# Fitting a nanobody to rice germin-like protein 9-3

A surface that mixes greasy side chains with acidic groups and exposed backbone poses a chemical problem: a binder must cover the nonpolar parts without leaving buried polar groups unpaired. The site considered here, on germin-like protein 9-3 from Oryza sativa subsp. japonica, had this character.

Target sequence: GDPDILTDYVIPAGSNAENITGDFFTFTGFRNPLSMNMSMPMPNANFTVTKATMAEFPALNGQSVSYAVLMYPPATLNPPHTHPRSAELLLLVDGALSVGFVDTTNKLYTQDLAAGDMFVFPKGMVHFQFNSGNQPAMALSAFGSAAAGLVSVPVTVFGTNIDDAVLAKSFKTDVPTIQKLKAGLTPPKKA

Starting nanobody: QVQLQESGGGLVQPGGSLRLSCAASGFTFTGYSDNWVRQAPEKGLEWVSAILELLGLTYYKDSVKGRFTVSRDNAKNTLYLQMNSLKPEDAAQYYCAKRVSTRGDAIAYRGQGTQVTVSS

Computed backbone of the complex, before any changes:
Amino acid sequence: GDPDILTDYVIPAGSNAENITGDFFTFTGFRNPLSMNMSMPMPNANFTVTKATMAEFPALNGQSVSYAVLMYPPATLNPPHTHPRSAELLLLVDGALSVGFVDTTNKLYTQDLAAGDMFVFPKGMVHFQFNSGNQPAMALSAFGSAAAGLVSVPVTVFGTNIDDAVLAKSFKTDVPTIQKLKAGLTPPKKA
Amino acid sequence: QVQLQESGGGLVQPGGSLRLSCAASGFTFTGYSDNWVRQAPEKGLEWVSAILELLGLTYYKDSVKGRFTVSRDNAKNTLYLQMNSLKPEDAAQYYCAKRVSTRGDAIAYRGQGTQVTVSS
Repeated sequence: GDPDILTDYVIPAGSNAENITGDFFTFTGFRNPLSMNMSMPMPNANFTVTKATMAEFPALNGQSVSYAVLMYPPATLNPPHTHPRSAELLLLVDGALSVGFVDTTNKLYTQDLAAGDMFVFPKGMVHFQFNSGNQPAMALSAFGSAAAGLVSVPVTVFGTNIDDAVLAKSFKTDVPTIQKLKAGLTPPKKA
Repeated sequence: QVQLQESGGGLVQPGGSLRLSCAASGFTFTGYSDNWVRQAPEKGLEWVSAILELLGLTYYKDSVKGRFTVSRDNAKNTLYLQMNSLKPEDAAQYYCAKRVSTRGDAIAYRGQGTQVTVSS
């Protein structure tokens, strides 16, 4: 969990405590992502995450909880990643989803979820979710931190300035192969 | 056999009300979404409203918010759309669509629809 605080809640710097109302403890940012329709035919859309961490919802500071809404259009995935400061408890709200994580013994655990199922991703473990079907899926994830963090495996390994030779040795391959992977993870140039 | 049967459509004057029903049979799973979609002549399918069974969350297209109410009767396995303050632009064939979730797969079903006509 987050470090213990000695007050009931943390007031942002520069804020007046006498002006704190129920609005400070309210987050309305899930209204839009939860309004995403389940239309027929299926819309073309990318995997998206709408977060309610302490960055979006300052009242969470020090409270050791947060939520995210995850939207998985058909044939989309949340690629391998970690949450270094928290476990994640995913509730599948609608649709179907395949999930998994790898533990510190390199054992892979997977499951196919139906709506109503929950799956726990232990703290810091590399994990992923994939919607292989032709219907959209929606999940609500709870975290045991107001700021669980995110480390994307593809982006951090290939989308940063780690030396090609280091990666080539690490993956037991050649520099041109590493350069292809890096190029595929570089955002397109603006038009 | 999975079947959806819409009913309750008809002819109504502007400002009038209709209540659509969608009776569902052959479903053995819970925890899926229920949707109303509509199609006007020479238009594509347009999503109108949804209710998510797991959390009971309801959703509405902006143009129908405050006028339409989606609900379910779990005992009858029936989905409803209460349409108030109907406008000519609401005239369409209305379909219910249900997504049934299984482990690793979700299947969408749609009925044959019911016609809503709004005329002065």

All structures and binding effects described here were predicted by computation, and none was measured. Residues are numbered sequentially along each chain, not by an antibody scheme, and CDR1, CDR2 and CDR3 denote the nanobody's variable loops.

## 1. I107K + A108V

Binder Ile107 and Ala108, in CDR3, had no assignable contacts because the starting nanobody could not be placed reliably. With both replaced, the modelled interface improved, and this design became the running best. Val108 packed against target Gln135, which Lys107 only grazed. Valine's extra bulk or lysine's tolerance of solvent may have helped, but their effects were not separated.

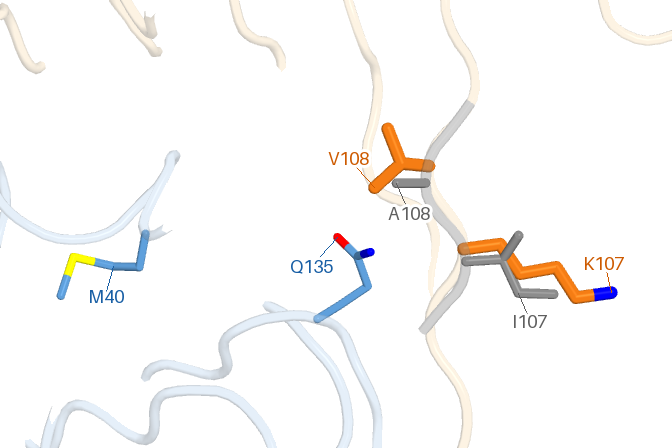
I107K + A108V beside target Met40 and Gln135, with old side chains gray, new ones orange and target residues blue. Throughout, dashed lines are the polar contacts of just the one model drawn; some don't hold up in repeat predictions, and the text doesn't count them.

## 2. L52Y + L54M + L57K

In CDR2, Leu52 had rested on target Asp94 and Met138, Leu54 on target Leu91 and Val93, and Leu57 on target Leu34. The modelled interface deteriorated sharply, leaving no reliable pose. Added bulk and charge may have suited this largely nonpolar patch poorly. The leucines stayed.

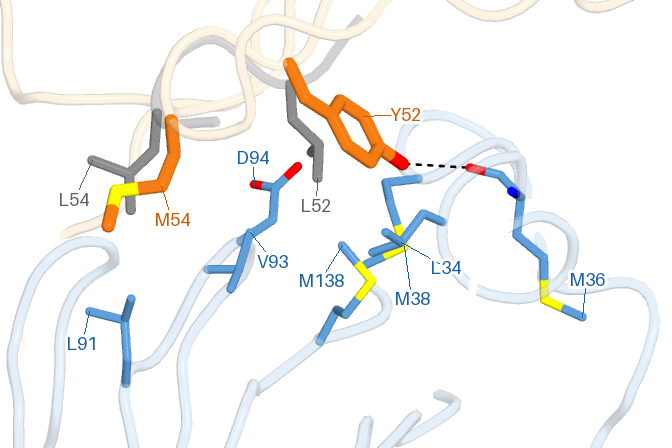
L52Y + L54M with target Leu91, Val93, Asp94 and Met138.

## 3. S33I + D105N

CDR1 Ser33 had hydrogen-bonded to target Asp94, while CDR3 Asp105 brushed target Ala96. The modelled interface probably deteriorated, and neither substitution was kept. Asn105 still brushed the same alanine, and Ile33 lay against target Met38, Val93, Asp94 and Met138. The extra packing may not have repaid the loss of serine's hydrogen bond and of another from binder Arg99 to the target Met38 backbone.

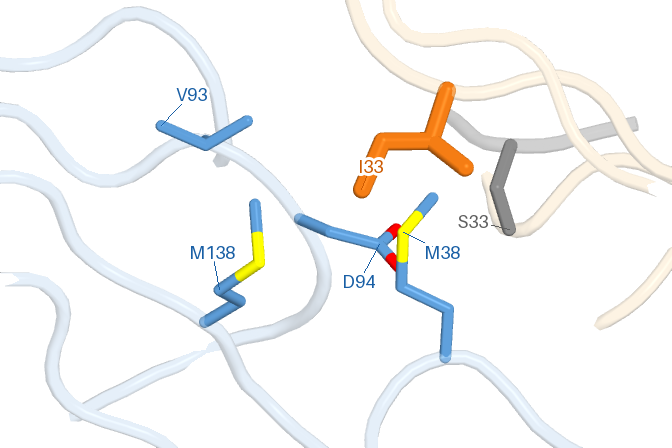
S33I among target Met38, Val93, Asp94 and Met138.

## 4. F29D + D105G

CDR1 Phe29 had made no consistent target contact, and binder Asp105 only skimmed target Ala96. Replacing them made the modelled interface deteriorate, with no dependable placement, so both were retained. Their contacts did not explain the result.

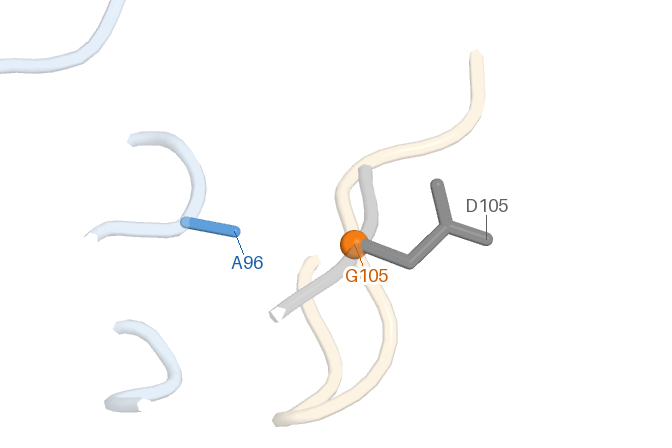
D105G beside target Ala96.

## 5. Y32S + D34M

In CDR1, Tyr32 had lightly touched target Asp94 and Ala115, whereas Asp34 had no regular target partner. A large deterioration of the modelled interface followed, and the pair was discarded. The pose became uncertain although little direct contact was at stake, so an effect on loop shape was possible.

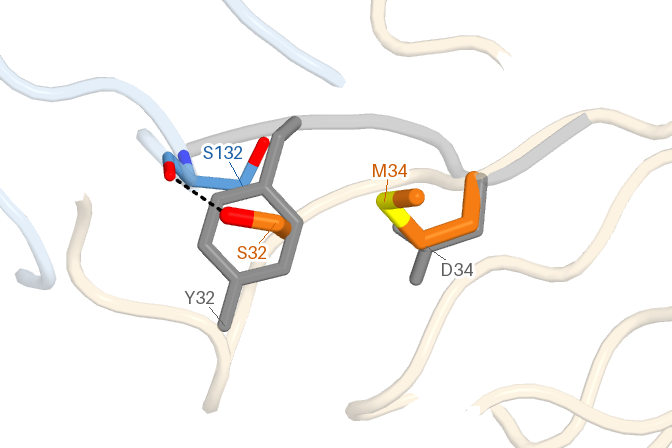
Y32S + D34M near target Ser132, with the old binder laid onto the new pose.

## 6. Y59S + A106Y

CDR2 Tyr59 had packed against the target's helical Leu34 and Ser35, hydrogen-bonding to that leucine's backbone. CDR3 Ala106 sat against target Gly95 and Gln135. The modelled interface deteriorated greatly, and the running best stood. No credible pose remained: serine may have been too short to reach the helix, or tyrosine too large for alanine's place.

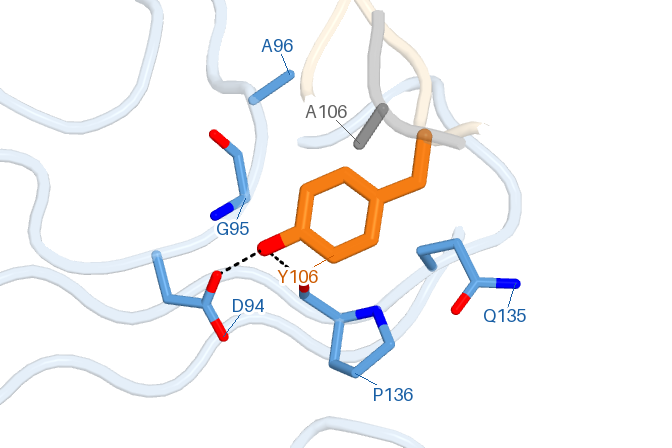
A106Y with target Gly95, Ala96 and Gln135.

## 7. L54V + R99W

Binder Leu54 had covered target Leu91 and Val93. CDR3 Arg99 formed a salt bridge with target Asp94, hydrogen-bonded to target Gln135 and the Met38 backbone, and leaned on target Pro136. The modelled interface deteriorated severely, and the design, lacking a trustworthy pose, was dropped. Tryptophan could not replace arginine's charge, although the shorter valine may also have mattered.

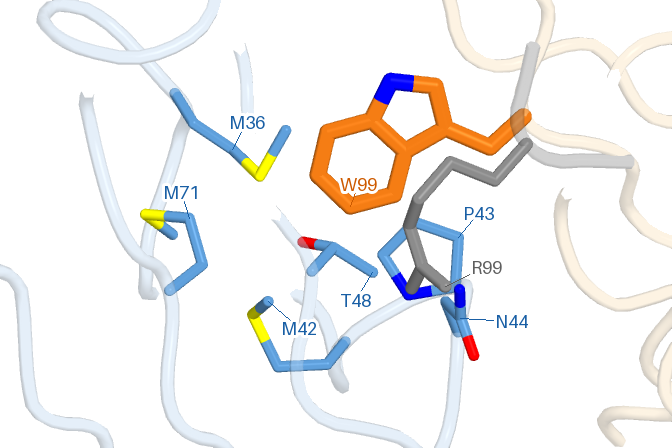
R99W near target Met36, Met42 and Pro43, with the old binder laid onto the new pose.

## 8. G104T

CDR3 Gly104 had shared a backbone-to-backbone hydrogen bond with Leu113 in a target strand. This substitution alone made the modelled interface deteriorate sharply, with no reliable placement, so glycine stayed. The pairing probably needed backbone angles or a close approach that a branched side chain hindered.

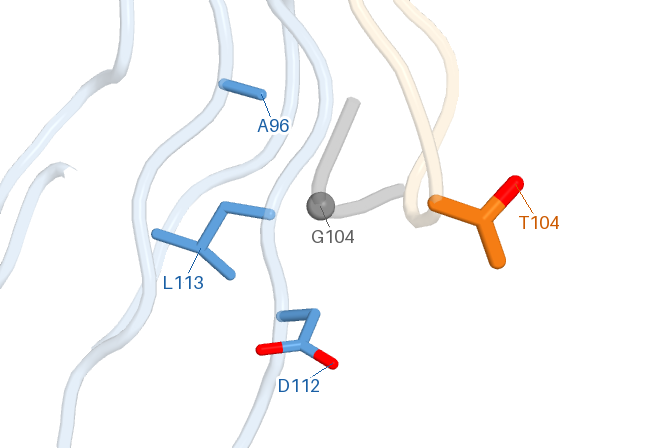
G104T beside target Ala96, Asp112 and Leu113.

## 9. R99K + R103P + V108A

In CDR3, Arg99 had engaged target Met38, Asp94, Gln135 and Pro136, and Val108 touched target Gln135. Binder Arg103 hydrogen-bonded to target Gln111, packed against Asp112 and formed a salt bridge with Asp117. The modelled interface improved slightly, and all three substitutions were carried forward.

Lys99 kept the salt bridge to target Asp94, packed against Gln135 and bonded to the Pro136 backbone. Pro103 rested on target Asp112 and Ala114, while Ala108 scarcely reached target Gln135. Proline may have stiffened the loop enough to offset the lost polar contacts, but no substitution could be credited alone.

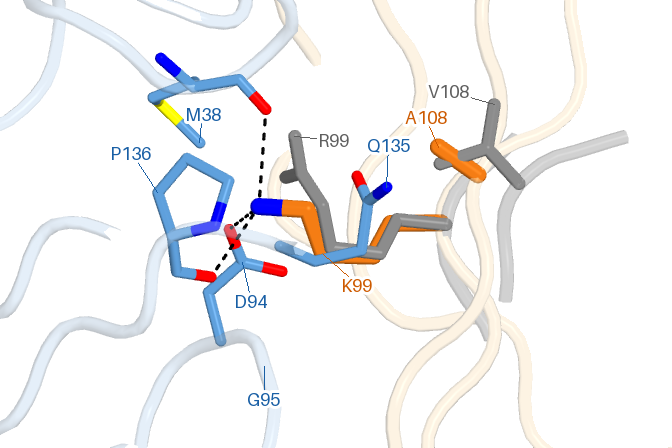
R99K + V108A with target Asp94, Gln135 and Pro136.

## 10. L54T + K107I

Binder Leu54 had packed against target Leu91, and binder Lys107 grazed target Gln135. The modelled interface deteriorated heavily, leaving no dependable pose, and both residues were retained. Threonine offered less nonpolar surface, but the reversion to isoleucine could also have contributed.

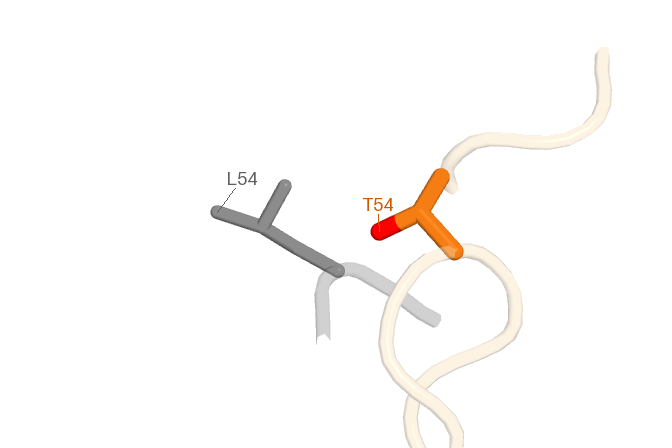
L54T with the old binder laid onto the new pose and no target residue close enough to draw.

## 11. Y32M + S33N

Binder Tyr32 had skimmed target Asp94 and Ala115, while binder Ser33 hydrogen-bonded to that aspartate. A slight improvement in the modelled interface made this the running best. Met32 packed against target Ala115, and Asn33 both bonded to and packed against target Asp94. Framework Trp47 also gained contact with target Asn37, and binder Leu52 with target Val93. The pair seemed to add packing without sacrificing the hydrogen bond.

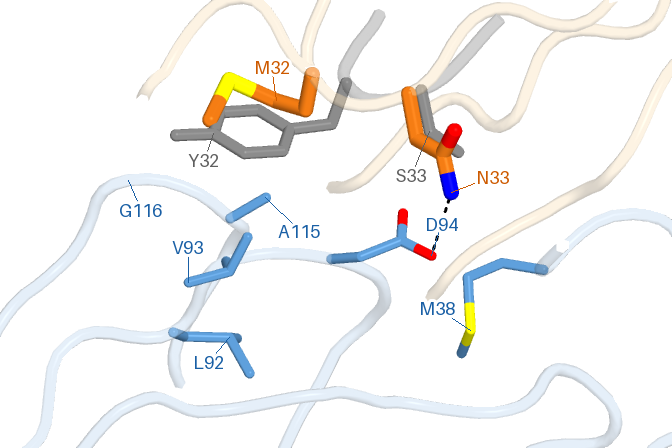
Y32M + S33N with target Met38, Asp94 and Ala115.

## 12. M32S

Binder Met32 had rested on target Ala115. With serine there, the modelled interface improved greatly, giving a new running best. Ser32 hydrogen-bonded to target Asp94 and the Gly95 backbone, suggesting that a small hydroxyl satisfied polar groups that methionine could not. The same serine had appeared in design 5, so that setback probably reflected D34M or the different surrounding residues.

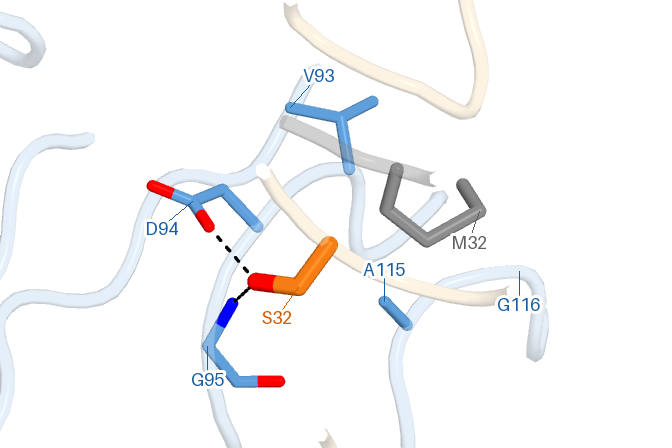
M32S beside target Asp94, Gly95 and Ala115.

## 13. A50M

CDR2 Ala50 had touched target Met38. The modelled interface was essentially unchanged, and alanine stayed. Met50 met the same methionine, while binder Asn33 gained a backbone hydrogen bond to target Asp94 and binder Trp47 reached target Ser39. These gains may have been cancelled as binder Ser32 lost its bond to target Gly95 and binder Leu52 left target Met138.

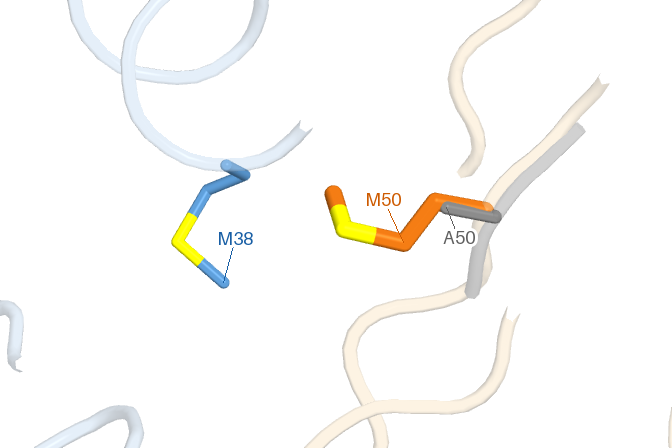
A50M beside target Met38.

## 14. P103I + A106Y

Binder Pro103 had lain against target Asp112 and Ala114, and binder Ala106 against target Gly95 and Gln135. The modelled interface deteriorated steeply, no reliable pose emerged, and the design was set aside. Tyr106 had also featured in design 6, making crowding there plausible, though it was never tested alone.

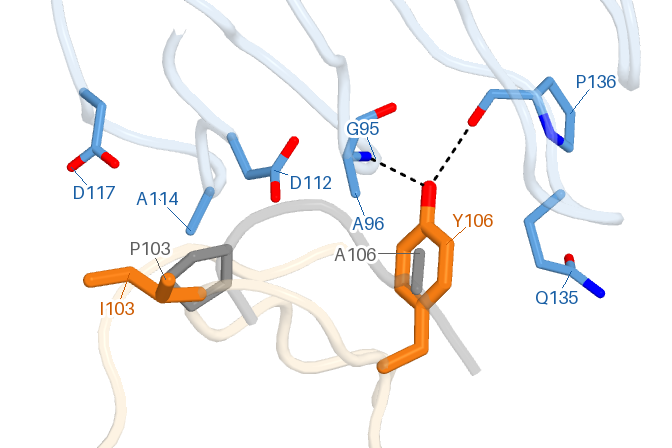
P103I + A106Y with target Gly95, Asp112, Ala114 and Gln135.

## 15. L54Q + S101M + P103Y

Binder Leu54 had covered target Leu91, Val93 and Gly116. CDR3 Ser101 bonded to the backbone of target Gly95 and Ala115, and binder Pro103 met target Asp112 and Ala114. A severe deterioration of the modelled interface left the placement uncertain and the running best unchanged. Polarity on a greasy patch, a missing hydroxyl or added bulk could each have been responsible.

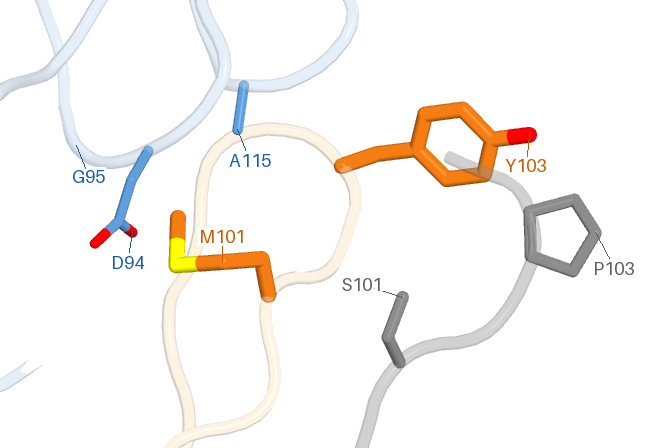
S101M + P103Y near target Asp94, Gly95 and Ala115, with the old binder laid onto the new pose.

## 16. S32F + P103R

Binder Ser32 had bonded to target Asp94 and Gly95, while binder Pro103 touched target Asp112 and Ala114. The modelled interface deteriorated greatly, and neither substitution was kept. Phe32 packed against target Val93, Asp94 and Ala115 without hydrogen bonds, and Arg103 bonded to target Gln111 and the Asp112 backbone. Binder Leu52 lost target Asp94 and Met138, and binder Leu54 lost target Leu91. Because earlier running bests had tolerated Arg103, phenylalanine was the likelier cause.

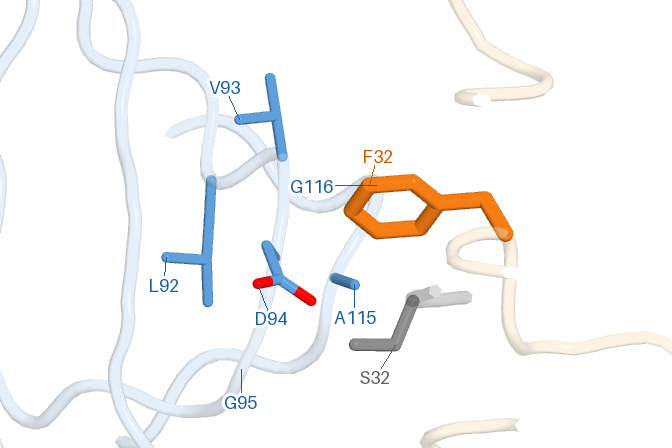
S32F among target Val93, Asp94, Gly95 and Ala115.

## 17. N33T

Binder Asn33 had packed against target Met38 and Asp94, hydrogen-bonding to the latter. The modelled interface deteriorated, so asparagine remained. Thr33 kept the packing but bonded to the aspartate through backbone instead, suggesting that asparagine's side chain was the better-placed donor.

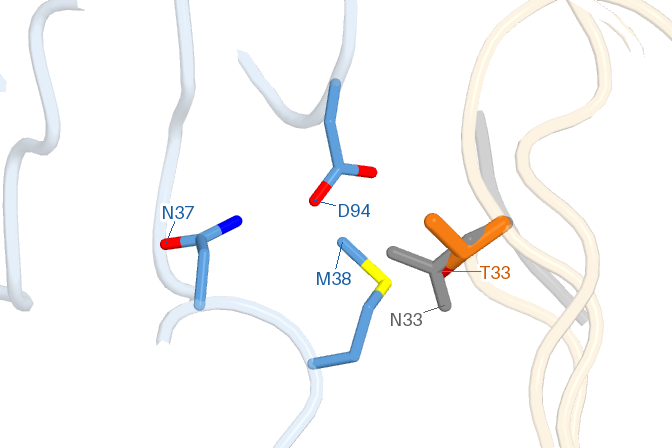
N33T beside target Asn37, Met38 and Asp94.

## What this target wants from a binder

Design 12 was the best overall, carrying Y32S + S33N + R99K + R103P + I107K. Its modelled interface was greatly improved over the start, though predicted with only moderate confidence.

Final nanobody: QVQLQESGGGLVQPGGSLRLSCAASGFTFTGSNDNWVRQAPEKGLEWVSAILELLGLTYYKDSVKGRFTVSRDNAKNTLYLQMNSLKPEDAAQYYCAKKVSTPGDAKAYRGQGTQVTVSS

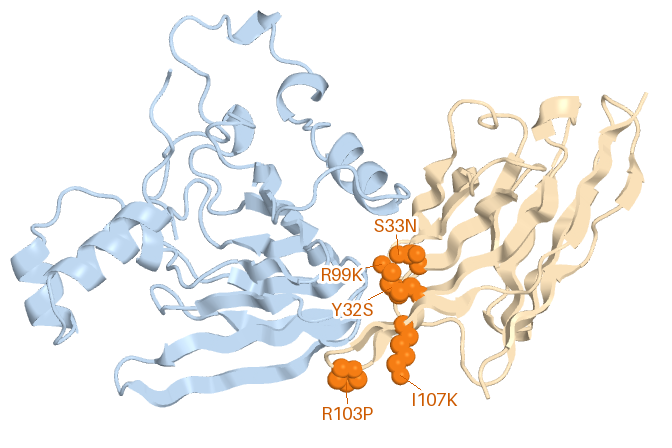
The final complex, with the target pale blue, the binder pale orange and side chains that differ from the start as orange spheres.

The predictions favored surrounding target Asp94 with polar binder side chains: a small hydroxyl at 32, an amide at 33 and a positive charge at 99. Beside these, they favored nonpolar cover, with binder Leu52 and Leu54 over target Leu91, Val93 and Met138, and binder Trp47, Ala50 and Tyr59 around target Met38. In CDR3, compact Ser101, Pro103, Gly104 and Ala106 lay close to the target, with the serine and glycine bonding to its backbone.

The clearest predicted things to avoid were threonine at binder position 104 or 33 and a bulky nonpolar residue in place of Ser32. Replacing the CDR2 leucines or enlarging binder residues 101 and 106 was also disfavored, but that evidence came only from combined substitutions.